Reading a minibinder's interface with a DUF6894 protein

The target is a DUF6894 domain-containing protein from Microvirga, possibly just one domain of it. Its binding site spans a helix, an exposed strand and neighboring loops. All structures and binding effects here are computer predictions, not measurements.

Target sequence: MAHCYFDVLNGKQVMRDDEGSEFDSLDTAVQGVARSAAEIGTDRLAKSDTSHVVIVVRDEQDQRACTVTASMKIDWHDQSPQTYHLWSA

Starting 91-residue minibinder: SKLRITLGPKFVARLARAKNKKPPPNFPALLRKGARITLLLKIIDRNGKTRSYRIIFLPDGKIEIEDSKGKKITKPVTIDGDDITFEIPLN

A model of the two together, with the target as the first chain:
Amino acid sequence: MAHCYFDVLNGKQVMRDDEGSEFDSLDTAVQGVARSAAEIGTDRLAKSDTSHVVIVVRDEQDQRACTVTASMKIDWHDQSPQTYHLWSA
Amino acid sequence: SKLRITLGPKFVARLARAKNKKPPPNFPALLRKGARITLLLKIIDRNGKTRSYRIIFLPDGKIEIEDSKGKKITKPVTIDGDDITFEIPLN
Repeated sequence: MAHCYFDVLNGKQVMRDDEGSEFDSLDTAVQGVARSAAEIGTDRLAKSDTSHVVIVVRDEQDQRACTVTASMKIDWHDQSPQTYHLWSA
Repeated sequence: SKLRITLGPKFVARLARAKNKKPPPNFPALLRKGARITLLLKIIDRNGKTRSYRIIFLPDGKIEIEDSKGKKITKPVTIDGDDITFEIPLN
């Protein structure tokens, strides 16, 4: 069993995880973190066309086990440069 | 092994503890409106080794996945209401 802490980095802010969570293994924790990073990024797209989420996984010895970064961008290509360019040709 | 990811309002609502407030982001609705959404997922292990996946969500219910070696594959997503589930191979 592994107890891991998930610190969320949002630009200049760091939200430390002081409680942590229990996982069957580090691999299971990494999968959960990757899912969480993508979902947090999706939630932030409601305010912007882009999002960037970084989650640092720490072990019980306060050492970094891994870092997961999720960057998302919305692009309206079906309504923008490609279609506009074709009409110009 | 594979990384299975489900994106949807049920998980977001649980985290936000929704109380009859604004609806959570609806990822499928954005796709239906013609949005092209790109997710860049980067996993850096304790030794500094990086794995990167570029995932493009397409309006036709498919994703294009480009792994760290530059190989591209196209896979269908599972859409169940407002939830989208897909798998990323971890090689």

Initially, the binder's second strand pairs with target residues 65 to 75, while its first lies against the helix carrying target Q31 to E39. Mutations always refer to the binder and are made on the working design, the best so far.

How would L3→Q, L7→Y, P25→H and I43→Q change the interaction with the target?

Prediction: They would weaken it. First-strand L3 and L7 touch target Q31, A38 and E39, and loop residue P25 touches target T42 and D43. Their replacements hold no steady contact, though Q43 still meets target V68. Lost nonpolar packing probably outweighs binder R46's new salt bridge to target D59.

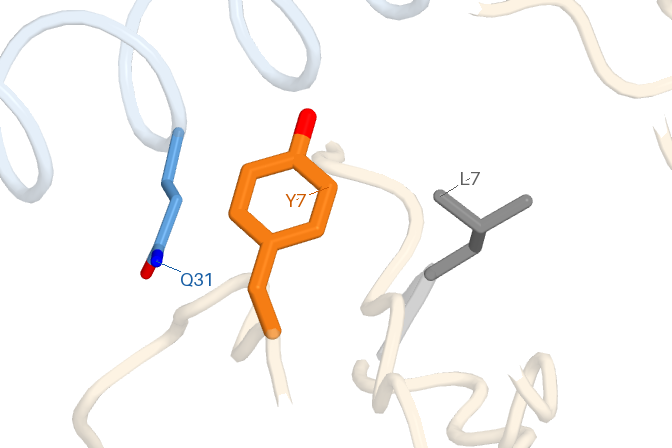
L7→Y near target Q31, with the old binder overlaid on the new pose, the old side chain gray, the new orange and target residues blue. Dashes in these pictures mark polar contacts in a single prediction; the description keeps to bonds found in a majority of the models.

What's the binding verdict on F11→A and A13→T?

Prediction: Favorable, with stronger binding. In this binder loop, position 11 gives up most of its contact with target E39. But where A13 made no lasting contact, T13 nestles against target R35, S36 and E39, hydrogen-bonding to the latter two. Its small, hydroxyl-bearing side chain seems suited to this polar surface. Both mutations enter the working design.

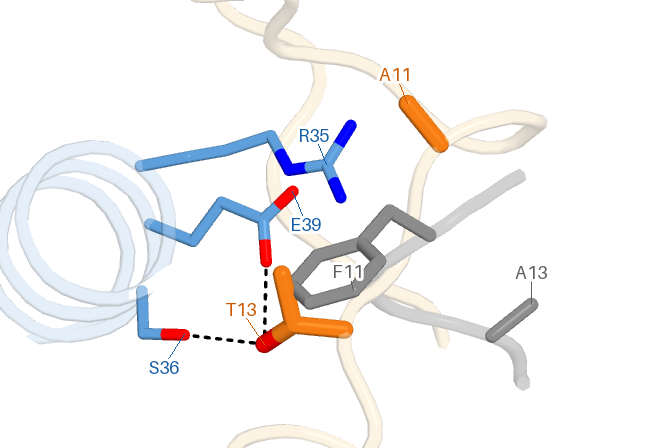
A13→T and F11→A by target R35, S36 and E39, with the old binder overlaid.

Do V12→M and K42→H bring about stronger binding than that of the working design?

Prediction: No, binding is about the same. Loop position 12 only grazes target E39 either way. H42 adds packing against target T69 and preserves the backbone hydrogen bonding to it, which needs no particular side chain. Neither mutation is kept.

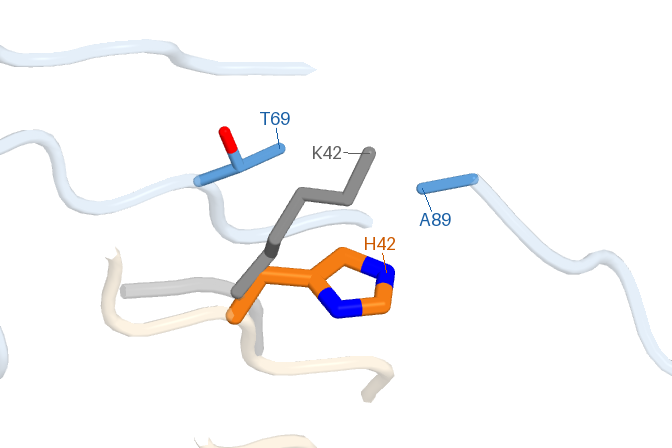
K42→H near target T69 and A89.

Do G8→Q and L41→V give this binder better affinity than the working design has?

Prediction: No, poorer affinity. Second-strand L41 reaches target A34, whereas the shorter valine merely brushes target V68 and T69. Loop residue Q8 adds little contact, and binder T13 loses its hold on target E39. Either loss could explain the drop.

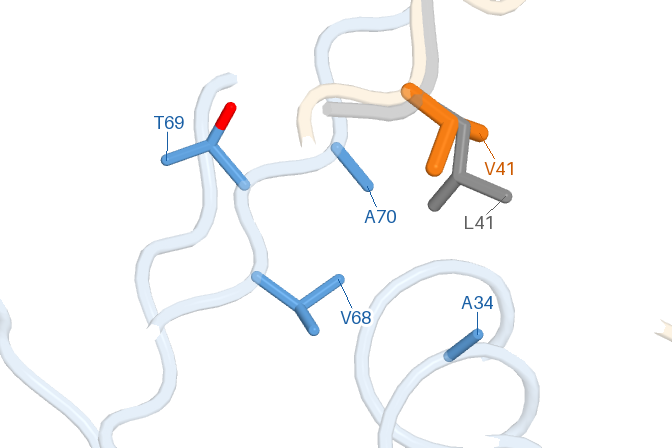
L41→V among target A34, V68, T69 and A70.

How would L3→M and L7→Q alter the interaction?

Prediction: They would weaken it. The leucines rest on target Q31, A34 and A38, while their replacements only skim the helix. The binder shifts, and its T13 loses contacts with target E39. This hints that the first-strand leucines help seat it.

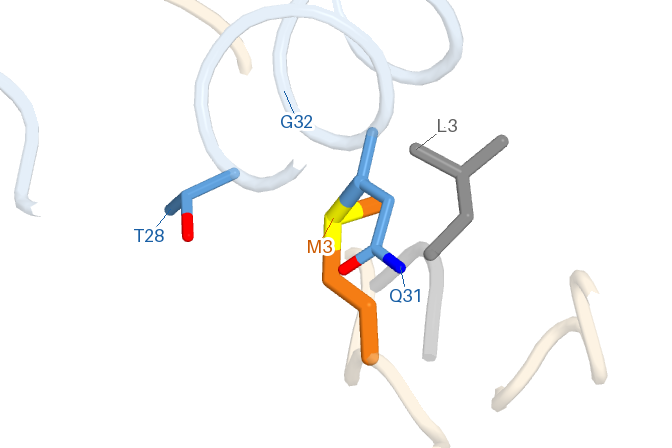
L3→M near target T28, Q31 and G32, with the old binder overlaid.

What's the verdict on A11→F, T13→A, L58→R and D60→N?

Prediction: Unfavorable, with weaker binding. Positions 58 and 60 have no steady target contact before or after. The other mutations restore the starting loop and erase binder T13's hydrogen bonds to target S36 and E39, the likeliest cause.

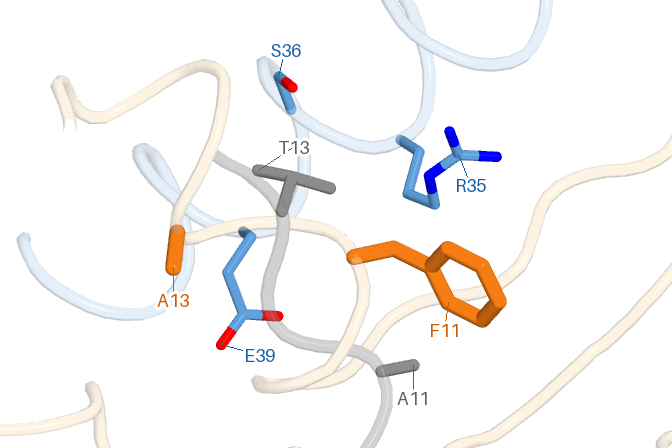
T13→A and A11→F beside target R35, S36 and E39.

Do R32→K and R36→Q bring about stronger binding?

Prediction: No, binding roughly matches the working design. Position 32, in the second helix, stays clear of the target. Second-strand position 36 keeps its backbone pairing with target D75 and trades a salt bridge to target D78 for hydrogen bonding and packing with target H77, apparently an even exchange. The working design stands.

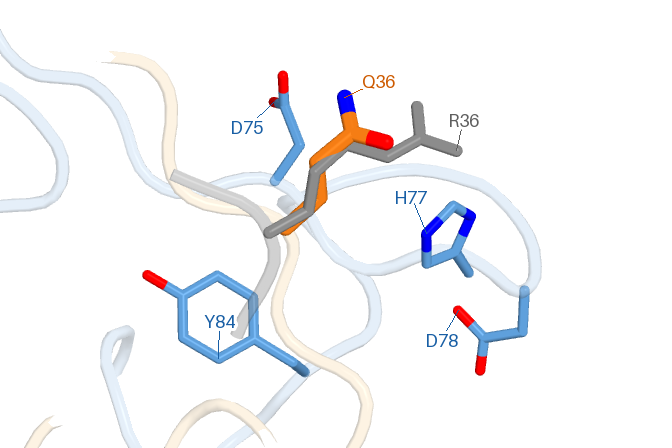
R36→Q near target D75, H77, D78 and Y84.

Do A18→K, K19→M, A29→E and L39→M give the binder better affinity?

Prediction: Yes, better affinity. In the first helix, K18 reaches target M15 and forms a salt bridge with target D17, contacts alanine lacked. M19 retains lysine's contacts with target M15 and I40, offering these nonpolar residues an uncharged partner. Second-helix E29 gains a hydrogen bond to target Y84, and second-strand M39 keeps target M72 but loses A70. All are carried forward, with no single one isolated as the cause.

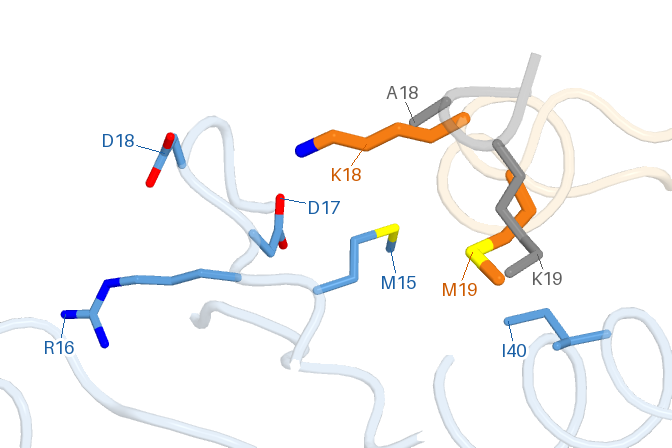
K19→M and A18→K by target M15, D17, D18 and I40.

How would T6→Q and M39→L change the interaction?

Prediction: They would weaken it. Position 39 touches target M72 with either side chain. First-strand T6 loses its backbone hydrogen bond to target R35 on becoming glutamine, and binder A11 loses its own. Threonine's preference for strands may help hold this segment in place.

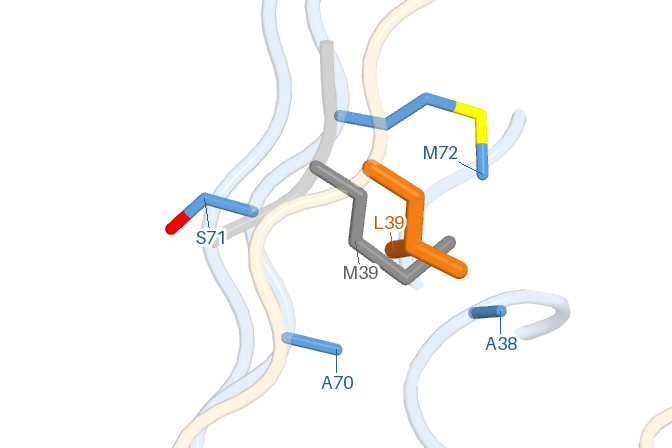
M39→L among target A38, A70, S71 and M72.

What's the binding verdict on A11→N, T13→W, L41→Y and I43→L?

Prediction: Strongly unfavorable, with much weaker binding. W13 spreads across target F6, F23, G32, V33 and S36 but forfeits threonine's side-chain hydrogen bonds, and N11 drops the backbone bond to target R35. Y41 adds a hydrogen bond to the backbone of target A34, while position 43 moves from target V30 to V68. The new bulk may fit poorly despite the added contact.

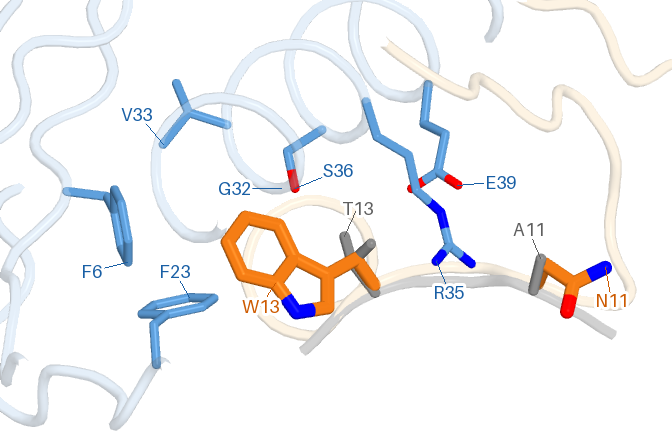
T13→W and A11→N near target F6, F23, R35, S36 and E39.

Do K2→Y and R36→K bring about stronger binding than the working design's?

Prediction: No, binding weakens. First-strand Y2 turns a glancing contact with target Q31 into a backbone hydrogen bond. K36 stays paired with target D75 but loses arginine's packing on target H77. Binder T6 and A11 also let go of target R35, so the cause may lie away from the mutated positions.

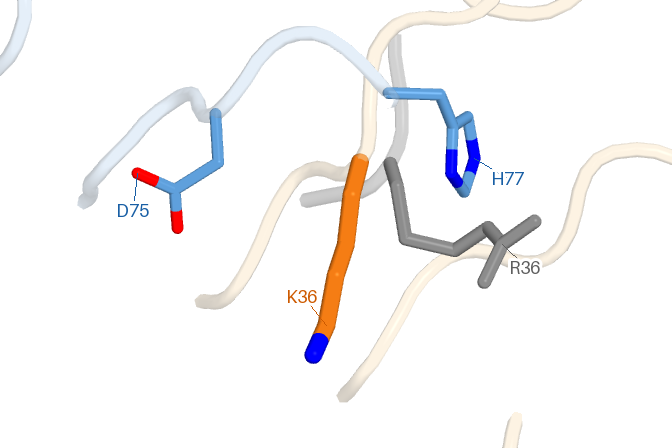
R36→K beside target D75 and H77.

Do A16→N and I44→Y give the binder better affinity?

Prediction: No, poorer affinity. First-helix position 16 leaves target E39 to touch I40 and hydrogen-bond with D43. Y44 preserves strand pairing with target T67 and adds packing there. These gains don't explain the result, but binder T6 and R14 lose hydrogen bonds to target R35 and G20, respectively, which might.

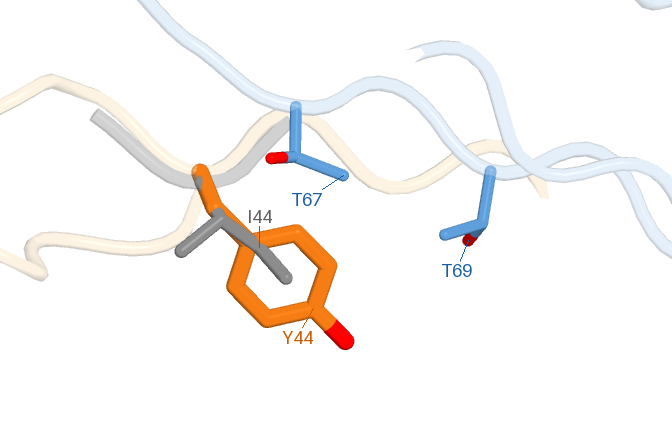
I44→Y next to target T67 and T69.

How would L30→I and L58→M affect the interaction?

Prediction: They would weaken it. Second-helix position 30 moves from target L45 and A46 to I74 and W76, and third-strand position 58 loses its faint contact with target W87. Binder L31 also leaves that tryptophan, and K18's salt bridge to target D17 breaks. Isoleucine, branched near the backbone, may sit less comfortably in this helix.

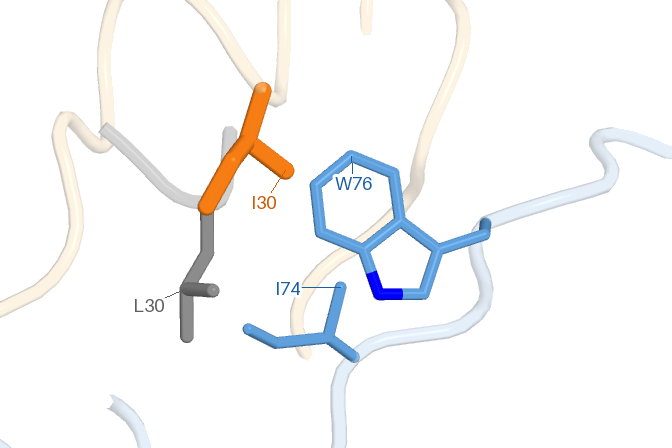
L30→I near target I74 and W76, with the old binder overlaid.

What's the verdict on K21→V and P28→V?

Prediction: Favorable, with stronger binding. Loop residue K21 hardly meets target D43, whereas V21 settles against both I40 and D43. Second-helix V28 just reaches target W87, which proline did not. Elsewhere, binder L15 gains target I55 and K18 adds a salt bridge to target D18. Closer nonpolar packing plausibly contributes, and both valines join the working design.

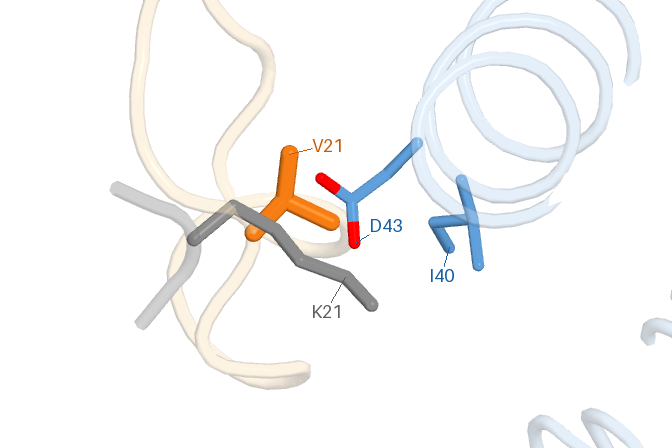
K21→V beside target I40 and D43.

Do R4→N, R14→H, G34→I and M39→Q bring about stronger binding?

Prediction: No, binding weakens greatly. First-helix R14 forms salt bridges with target D17 and E19. In a shifted pose, the shorter, mostly neutral histidine lies by target L45 and A46 instead. N4 still grazes target Q31, Q39 still touches target M72, and loop residue I34 gains contacts with target W76 and H77. Losing the charged anchor is a plausible cause, though it is not tested alone.

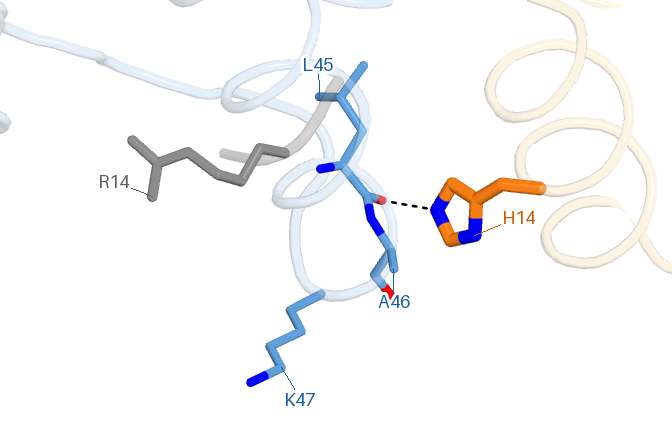
R14→H near target L45, A46 and K47, with the old binder overlaid.

Do P25→S, V28→I, L31→I and I37→Y give better affinity than the working design has?

Prediction: No, poorer affinity. S25 gives up proline's contact with target T42. I28 packs more closely on target W87, and I31 retains that contact. Second-strand Y37 keeps target L45 and M72 and adds a hydrogen bond to T42. However, binder K18 loses its salt bridges to target D18 and E19, which may outweigh these gains.

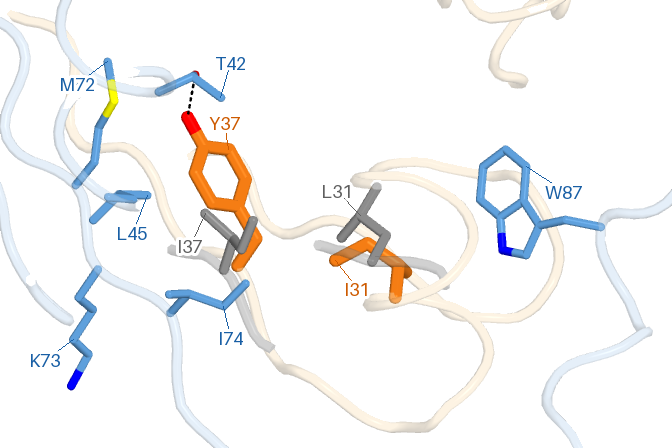
I37→Y and L31→I among target T42, L45, M72, I74 and W87.

The best design overall carries F11→A, A13→T, A18→K, K19→M, K21→V, P28→V, A29→E and L39→M. It is predicted to bind far more strongly than the starting design, with a confidently modelled interface.

Final sequence: SKLRITLGPKAVTRLARKMNVKPPPNFVELLRKGARITMLLKIIDRNGKTRSYRIIFLPDGKIEIEDSKGKKITKPVTIDGDDITFEIPLN

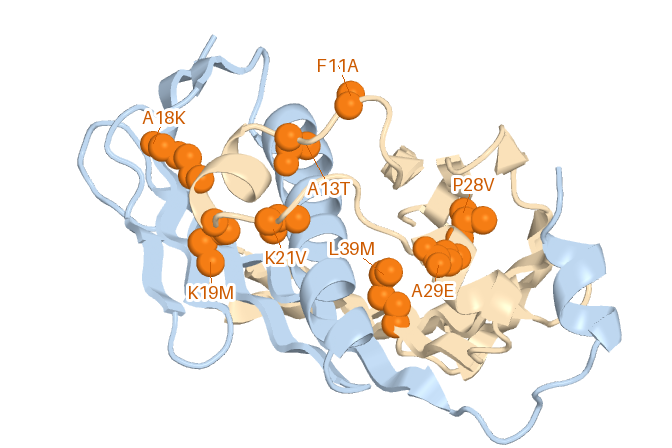
The final complex, with the target pale blue, the binder pale orange and side chains that differ from the start as orange spheres.

Against this target, the predictions favor a binder strand, positions 36 to 46, paired with the target's exposed strand, with some freedom in the side chains at 36 and 42. They favor leucines at binder 3, 7 and 41 and threonine at 6, facing the target's helix and neighboring strand. Small residues suit the loop, with A11 by target R35 and T13 bonding to target S36 and E39.

They also favor long, positive side chains at binder 14 and 18 for the acidic target stretch D17 to E19, nonpolar M19 and V21 around target I40, and L30 and L31 near target I74 and W87. Since mutations come in groups, these preferences remain inferences. The predictions argue against polar replacements for the first-strand leucines, bulky residues at 11 and 13, and new contacts bought at the cost of existing hydrogen bonds and salt bridges.